Biochemist: A loop lysine offers the one salt bridge to our starting nanobody on this target, ribosomal RNA large subunit methyltransferase H from Gammaproteobacteria.

The target is: MRISLISAANRMPDWVNSAVKDYQQRLGKDIQLQIVDIPLNKRGKNANITKFMEKEGQLMLRAAKSSDHLIALDVKGTRLSTEKMSAKFNDFLHQGVNIALLMGGPEGLSEQCKQACKTHWSLSDLTLPHPLARVLVTEQIYRCWSILHGHPYHK

The nanobody, numbered sequentially rather than by an antibody scheme, is: QVQLVESGGGLVQPGGSLRLSCAASGITLKYPVMGWYRQAPGKQRELVARSLTDDIIYYADSVKGRFTISRDNDKSTVYLQMNSLKPEDTAVYYCNIHGYDPDRGESYESWGQGTQVTVSS

Computed backbone of the complex, before any changes:
């Protein structure tokens, strides 16, 4: 199963990239995590935020594959425990479904992105800066994998 | 509730053309995902074309260059223009519409009843 983490984001600090790569490399052959970054438009003094969100959102949707199950990462989404998320990943594995996780920029996902996603997940009620959210998402994917394989990490 | 009405199927000779239409009612979403699927006897349902947005469109390799999906958002209608039809295109064609209401936290997915397309000499 391929999981694409598609983010509207600027370049991440080295510690974020190292952490993400570490979890990405620990995943077994049955789950391949790909990181896809969509550059943010510069938010100048008179920037039209809605227009930038829409433009960034269109690029995010273009980065997804036609067969991907689109999941919005949204604080208003369905709250899932790690165990329930792992069960959902297991279902996708058995169905032969690939996944695109969409993570918005500073203002969140565009309306078009949110409406295009069949599934909406909330991974935390906390407000997190984008670098930490990226690490959290990647860590949770690996933790879900560890649950599916009985690996002691999930403890 | 979203309801779908398909039309435009029928019998056509190889090389012919058909235009399928799917009119949706009860859609309150600005950006529904619209698509066409088909199922031949004894086969699994397969994607034919999907309009993720007005500009982001996917086609199955078997129909690329021959079929064109389009949409009229004002009429909540999706179309499939099928040109250069082959006997292998014979199937029941299904309209699919999907959306998410962020205010209600609910997904909506609806399927049409299907329209038969038959390509035979």
């Amino acid at each position: 199963m391929r999981i694409s983490l598609i983010s509207a984001a600027n370049r991440m600090p080295d510690w974020v990239n190292s952490a993400v790569k570490d979890y990405q490399q620990r995943l077994g052959k049955d789950i391949q995590l790909q990181i896809v970054d969509i550059p943010l438009n510069k938010r100048g003094k008179n920037a039209n935020i809605t227009k930038f969100m829409e433009k960034e959102g269109q690029l995010m949707l273009r980065a997804a594959k036609s067969s991907d199950h689109l999941i919005a990462l949204d604080v208003k989404g369905t709250r899932l425990s790690t165990e329930k998320m792992s069960a959902k990943f297991n279902d996708f594995l058995h169905q032969g479904v690939n996944i695109a996780l969409l993570m918005g920029g500073p203002e969140g996902l565009s309306e078009q992105c949110k409406q295009a996603c069949k599934t909406h997940w909330s991974l935390s009620d906390l407000t997190l800066p984008h670098p930490l959210a990226r690490v959290l998402v990647t860590e949770q994917i690996y933790r879900c994998w560890s649950i599916l394989h009985g690996h002691p990490y999930h403890k | 509730q979203v309801q779908l009405v398909e039309s435009g199927g029928g019998l056509v000779q190889p090389g012919g053309s058909l235009r399928l239409s799917c009119a949706a009612s009860g859609i309150t979403l600005k950006y529904p995902v619209m698509g066409w699927y088909r199922q031949a006897p004894g086969k699994q349902r397969e994607l034919v074309a999907r309009s993720l947005t007005d500009d982001i469109i996917y086609y199955a390799d078997s129909v690329k260059g021959r079929f064109t999906i389009s949409r009229d958002n004002d009429k909540s209608t999706v179309y499939l223009q099928m040109n250069s039809l082959k006997p292998e295109d014979t199937a029941v064609y299904y309209c699919n519409i999907h959306g998410y209401d962020p205010d209600r936290g609910e997904s909506y997915e609806s399927w049409g009843q299907g329209t038969q397309v038959t390509v035979s000499s």

Structural biologist: Every structure and outcome here is computed, and none is measured.

Biochemist: Binder R50 hydrogen-bonds to target S66's backbone, and binder I56 rests against target Q58, L61 and R62. Suppose we introduce R50K/I56Y. What happens to binding?

Structural biologist: It is predicted to weaken, with no reliable pose. Lysine may fall short, or tyrosine may crowd the helix.

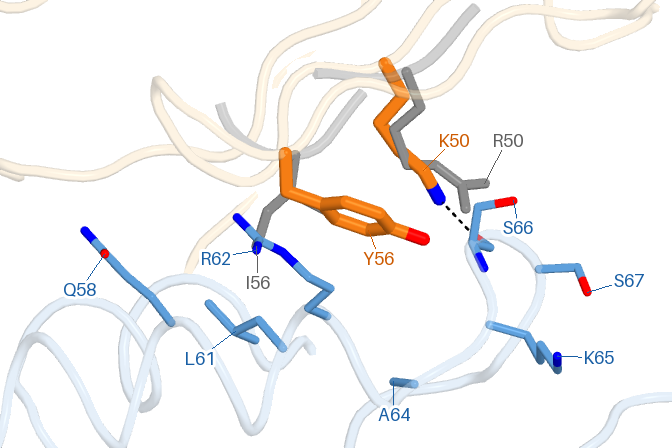
R50K/I56Y near target Q58, L61, R62 and S66, with old side chains gray, new ones orange and target residues blue. Dashes in these pictures mark polar contacts in a single prediction; the text counts only contacts that most of the models share.

Biochemist: Binder Y58 bonds to the target backbone at L61 and A64 and touches K65 and S66; binder S107 bonds to target K118's backbone. Would Y58R/S107T improve our hit?

Structural biologist: Yes, a predicted improvement, making this the parent, our running best. R58 keeps both bonds, T107 lies against K118, and binder Y100 gains target K114 and Q115, perhaps outweighing contacts lost by binder Y31 and L52.

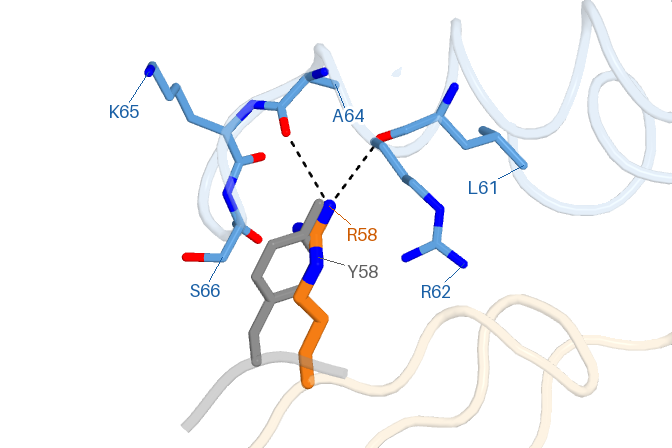
Y58R beside target L61, A64 and S66.

Biochemist: Binder T53 touches target Q112, while Y100 meets target K114, Q115 and H120. Is binding better or worse after T53S/Y100N?

Structural biologist: Neither, in the model, so the parent stays. S53 nearly loses Q112, but N100 retains H120 and a backbone bond to Q115. New bonds from binder K30 and Y31 to Q115 may compensate.

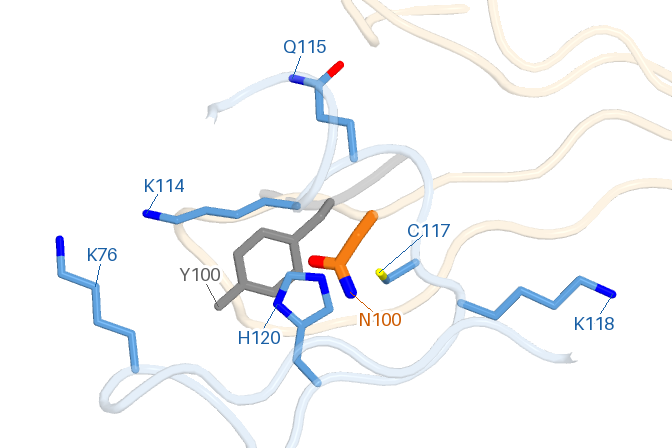
Y100N beside target K114, Q115 and H120.

Biochemist: Binder R50 now only grazes target S66, and E109 makes the salt bridge to target K118. What does R50M/E109R do?

Structural biologist: It weakens predicted binding and leaves the pose uncertain. Arginine facing lysine suggests repulsion, though either replacement could be responsible.

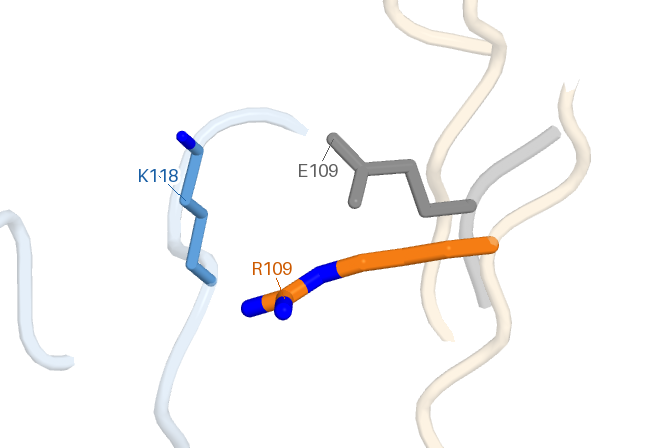
E109R beside target K118.

Biochemist: Binder P32 skims target Q115, which Y100 also contacts. What would you expect from P32A/Y100F?

Structural biologist: I expect weaker binding. No dependable pose emerges; proline's rigidity or tyrosine's hydroxyl may matter.

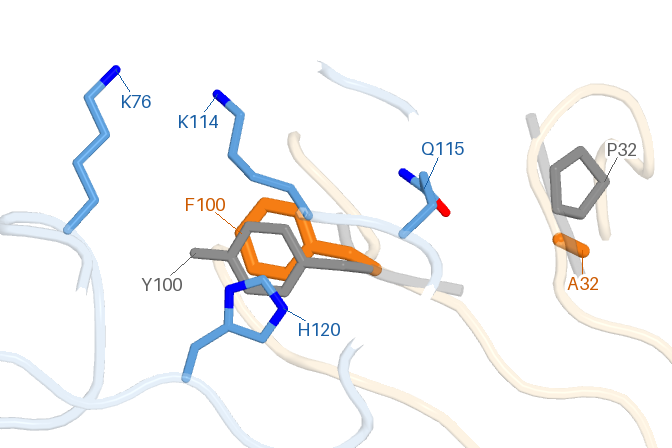
P32A/Y100F near target K114, Q115 and H120.

Biochemist: Binder I56 and R58 both contact target L61 and its neighbours. Would I56V/R58L help engagement?

Structural biologist: No, it is predicted to hinder it greatly, with no settled pose. Leucine cannot make arginine's side-chain hydrogen bonds, a plausible cost.

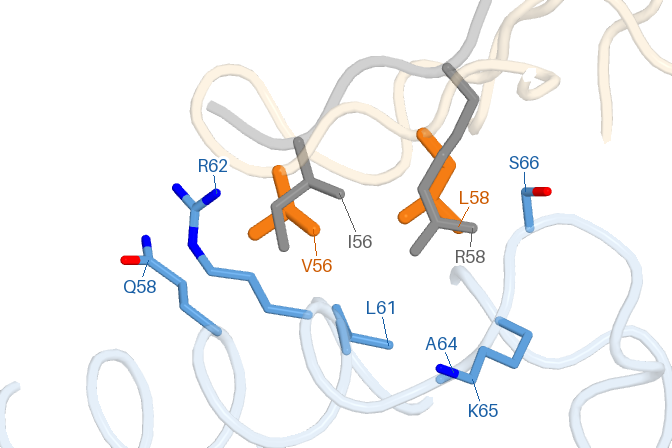
I56V/R58L near target Q58, L61, R62 and A64.

Biochemist: Binder Y31 covers target E111, Q112 and Q115, and Y100 reaches target H120. Suppose we introduce Y31T/Y100T?

Structural biologist: Modelled binding weakens. T31 hydrogen-bonds to Q115, and T100 to H120 and target C117's backbone, but these bonds apparently cannot repay the lost aromatic packing.

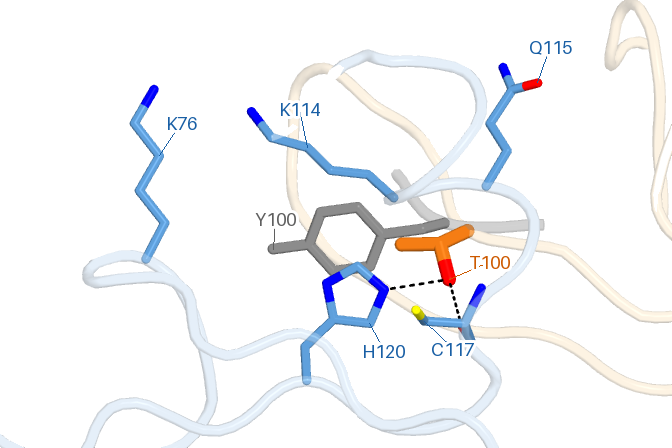
Y100T beside target Q115, C117 and H120.

Biochemist: Binder Y100 and T107 lean on target K114 and K118, respectively. Would the Y100K/T107L candidate improve on the parent?

Structural biologist: No, a predicted setback, without a trustworthy pose. Another lysine among the target's lysines may be unwelcome.

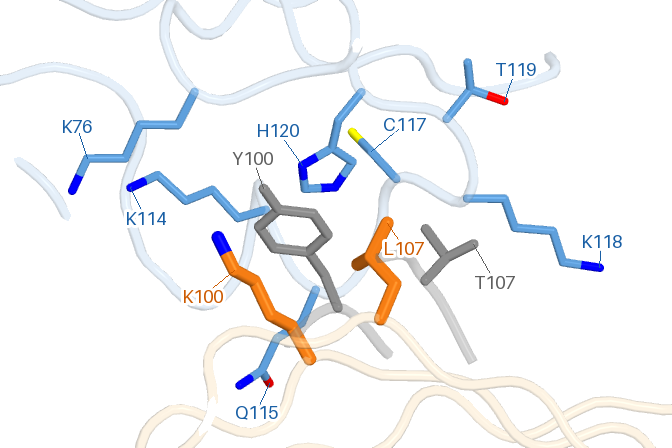
Y100K/T107L near target K114, K118 and H120.

Biochemist: Binder I56 sits against target Q58, L61 and R62, and T107 against target K118. Better or worse after I56Q/T107D?

Structural biologist: Much worse, by prediction, and the placement is unresolved. Both replacements add polarity where nonpolar packing may be needed.

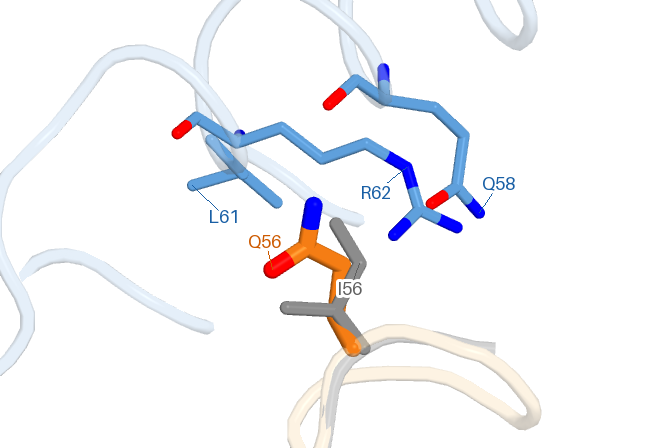
I56Q overlaid on the parent's pose, near target Q58, L61 and R62.

Biochemist: Binder R50 brushes target S66, while R58 bonds to the nearby target backbone. What does R50L/R58T do?

Structural biologist: It sharply weakens computed binding, giving no credible pose. The shorter side chains may fail to reach that backbone.

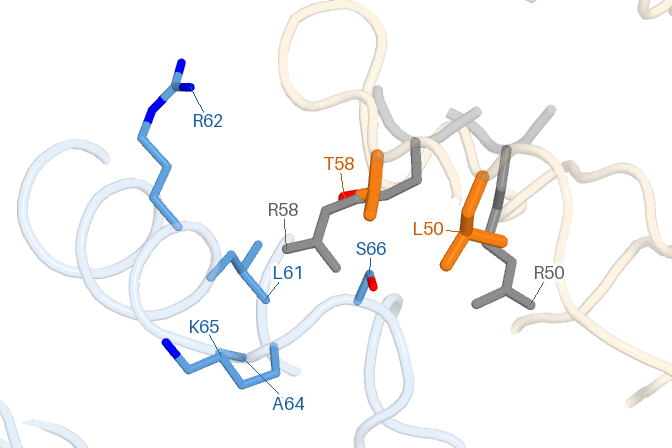
R50L/R58T near target L61, A64 and S66.

Biochemist: Binder L29 hardly reaches target Q115, and I56 still meets target Q58, L61 and R62. What do you expect from L29S/I56V?

Structural biologist: Stronger predicted binding, and this becomes the parent. S29 hydrogen-bonds to Q115, V56 keeps Q58 and R62, and binder D55 gains a bond to target Q58. These polar contacts may explain the gain. Valine's acceptance also suggests that R58L was the earlier liability.

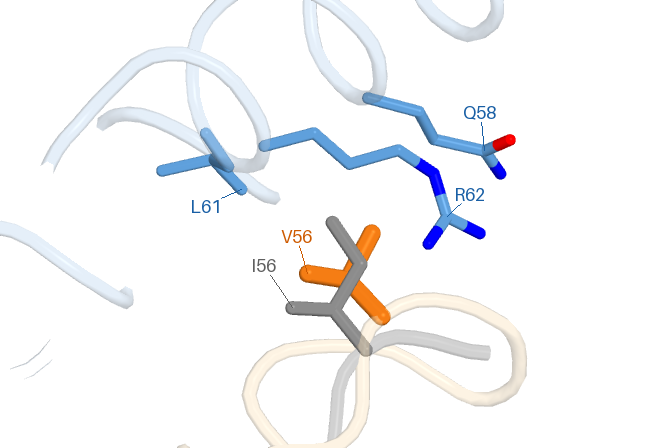
I56V beside target Q58, L61 and R62.

Biochemist: Binder Y31 now only skims target Q115; R58 still bonds to target L61 and A64. Would Y31G/R58D help engagement?

Structural biologist: Yes, it is expected to help, and both replacements carry forward. G31 remains marginal, and D58 loses both bonds while still touching target S66, so contacts don't explain it. Aspartate might suit the nearby positive charges of target R62 and K65.

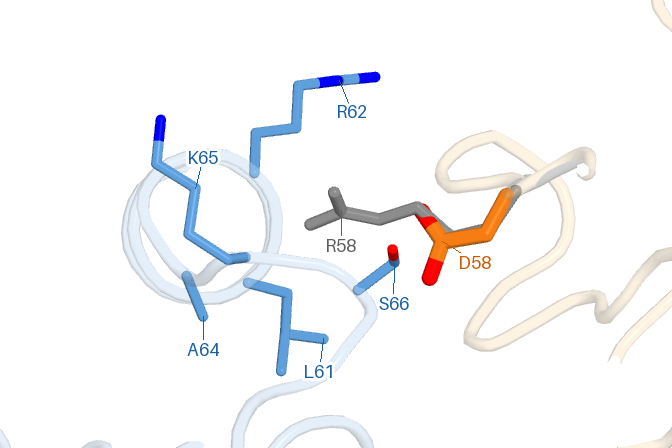
R58D beside target R62, K65 and S66.

Biochemist: Binder T53 contacts target Q112, and E109 pairs with target K118. Suppose we introduce T53N/E109T?

Structural biologist: Predicted binding falls steeply, with no convincing pose. Losing the salt bridge is a likely cause, though asparagine may also fit poorly.

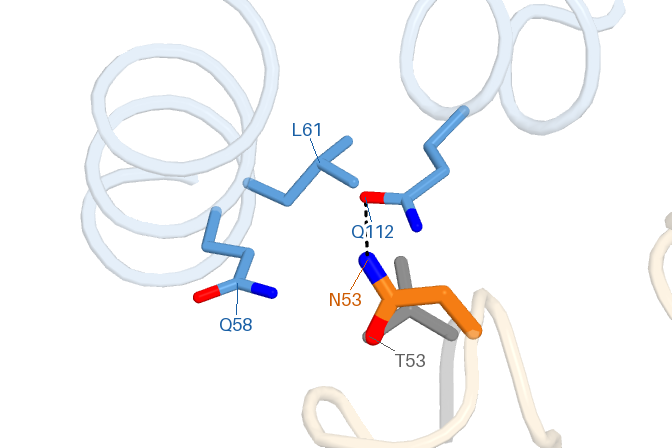
T53N near target Q58, L61 and Q112.

Biochemist: Binder P32 grazes target Q115, and in this parent R50 bonds to target S66's backbone. Would P32F/R50K be an improvement?

Structural biologist: No, a large computed setback. F32 gains no real contact and K50 loses the bond. Arginine's reach, proline's hold on the loop, or both may count.

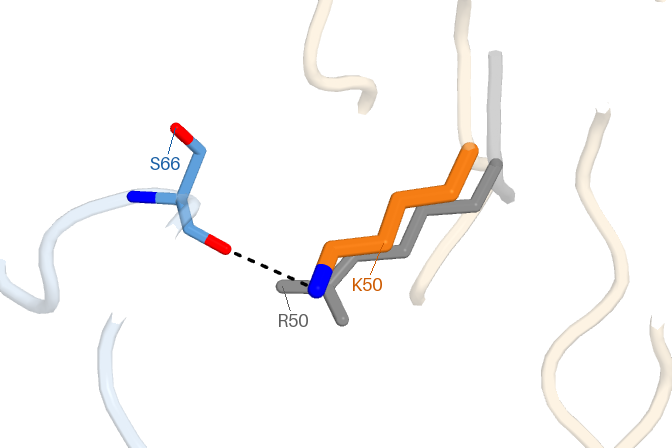
R50K beside target S66.

Biochemist: Binder K30 scarcely meets target Q115, while D58 rests on target S66. Better or worse after K30R/D58A?

Structural biologist: Worse, in the model. R30 stays peripheral and A58 nearly loses S66, so aspartate's contact or charge may be useful.

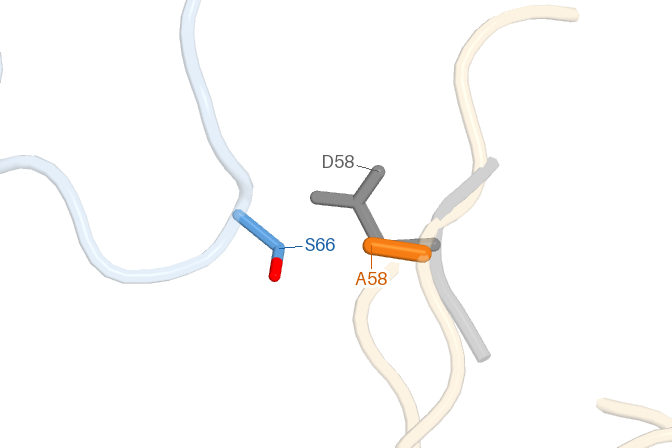
D58A beside target S66.

Biochemist: Binder G31 lightly touches target Q115, as L52 does target L61, L70 and A116. What does G31S/L52F do?

Structural biologist: It weakens predicted binding. S31 adds little and F52 settles against all three of its neighbours, so contacts give no explanation. The ring may cause strain, or glycine's flexibility may be missed.

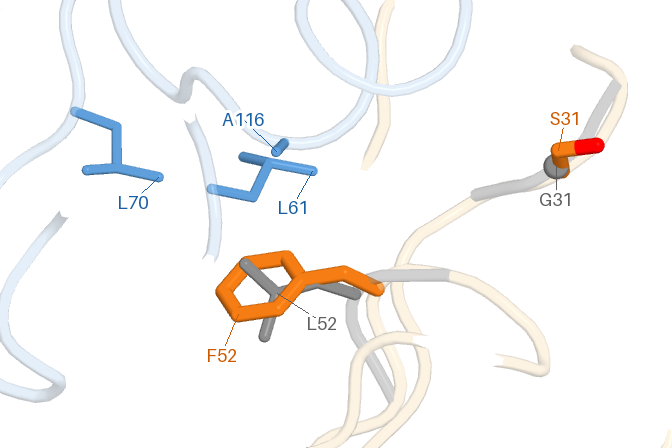
G31S/L52F with target L61, L70 and A116.

Biochemist: Binder V33 covers target A116, and Y100 spans target K114, Q115 and H120. Your expectation for V33S/Y100T?

Structural biologist: I expect much weaker binding. The pose is undetermined, but both replacements remove nonpolar surface that probably supports packing.

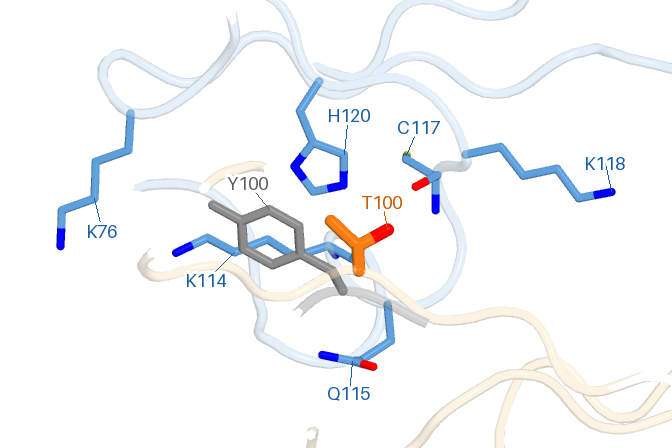
Y100T overlaid on the parent's pose, near target K114, Q115 and H120.

Biochemist: Binder T53 still meets target Q112, and Y100 keeps those same partners. Would T53S/Y100L help engagement?

Structural biologist: No, it is predicted to hinder it severely. S53 keeps Q112, but L100 loses packing against target Q115 despite retaining the backbone bond, and binder T107 leaves target K118. Since T53S appeared in a neutral candidate, leucine is the likelier cause.

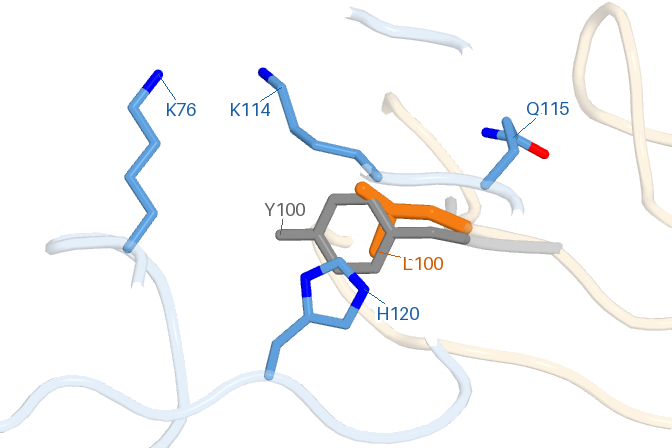
Y100L beside target K114, Q115 and H120.

Biochemist: Which design comes out best overall?

Structural biologist: The one carrying L29S/Y31G/I56V/Y58D/S107T, predicted to bind far better than the start, with a confidently modelled interface.

Its sequence is: QVQLVESGGGLVQPGGSLRLSCAASGITSKGPVMGWYRQAPGKQRELVARSLTDDVIDYADSVKGRFTISRDNDKSTVYLQMNSLKPEDTAVYYCNIHGYDPDRGETYESWGQGTQVTVSS

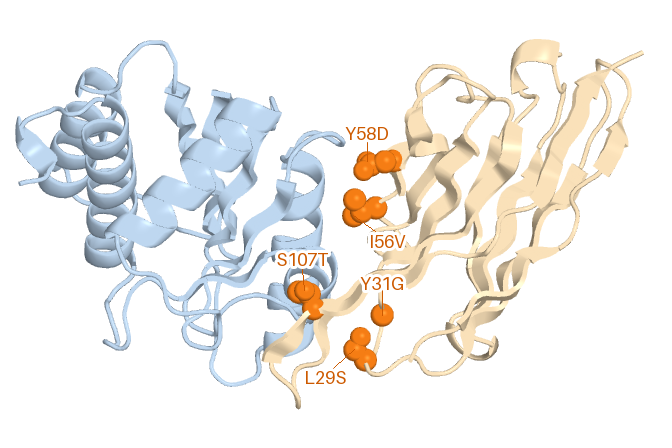
The final complex, with the target pale blue, the binder pale orange and side chains differing from the start as orange spheres.

Biochemist: So what does this target want from a binder?

Structural biologist: The predictions favor an acidic binder E109 opposite target K118, flanked by binder H98 and T107, and binder Y100 across target K114, Q115 and H120. They favor compact packing: binder V33 on target A116, T53 on target Q112, and V56 on the helix bearing target L61. Polar groups complete the interface, with binder S29 bonding to target Q115, D55 to target Q58, and R50 to target S66's backbone, beside binder D58.

Because replacements come in pairs, individual preferences remain inferences. Still, the predictions argue against removing the salt bridge, shortening binder R50, replacing P32, putting rings at binder positions 52 or 56, or trading Y100 away; only a candidate with asparagine there holds level.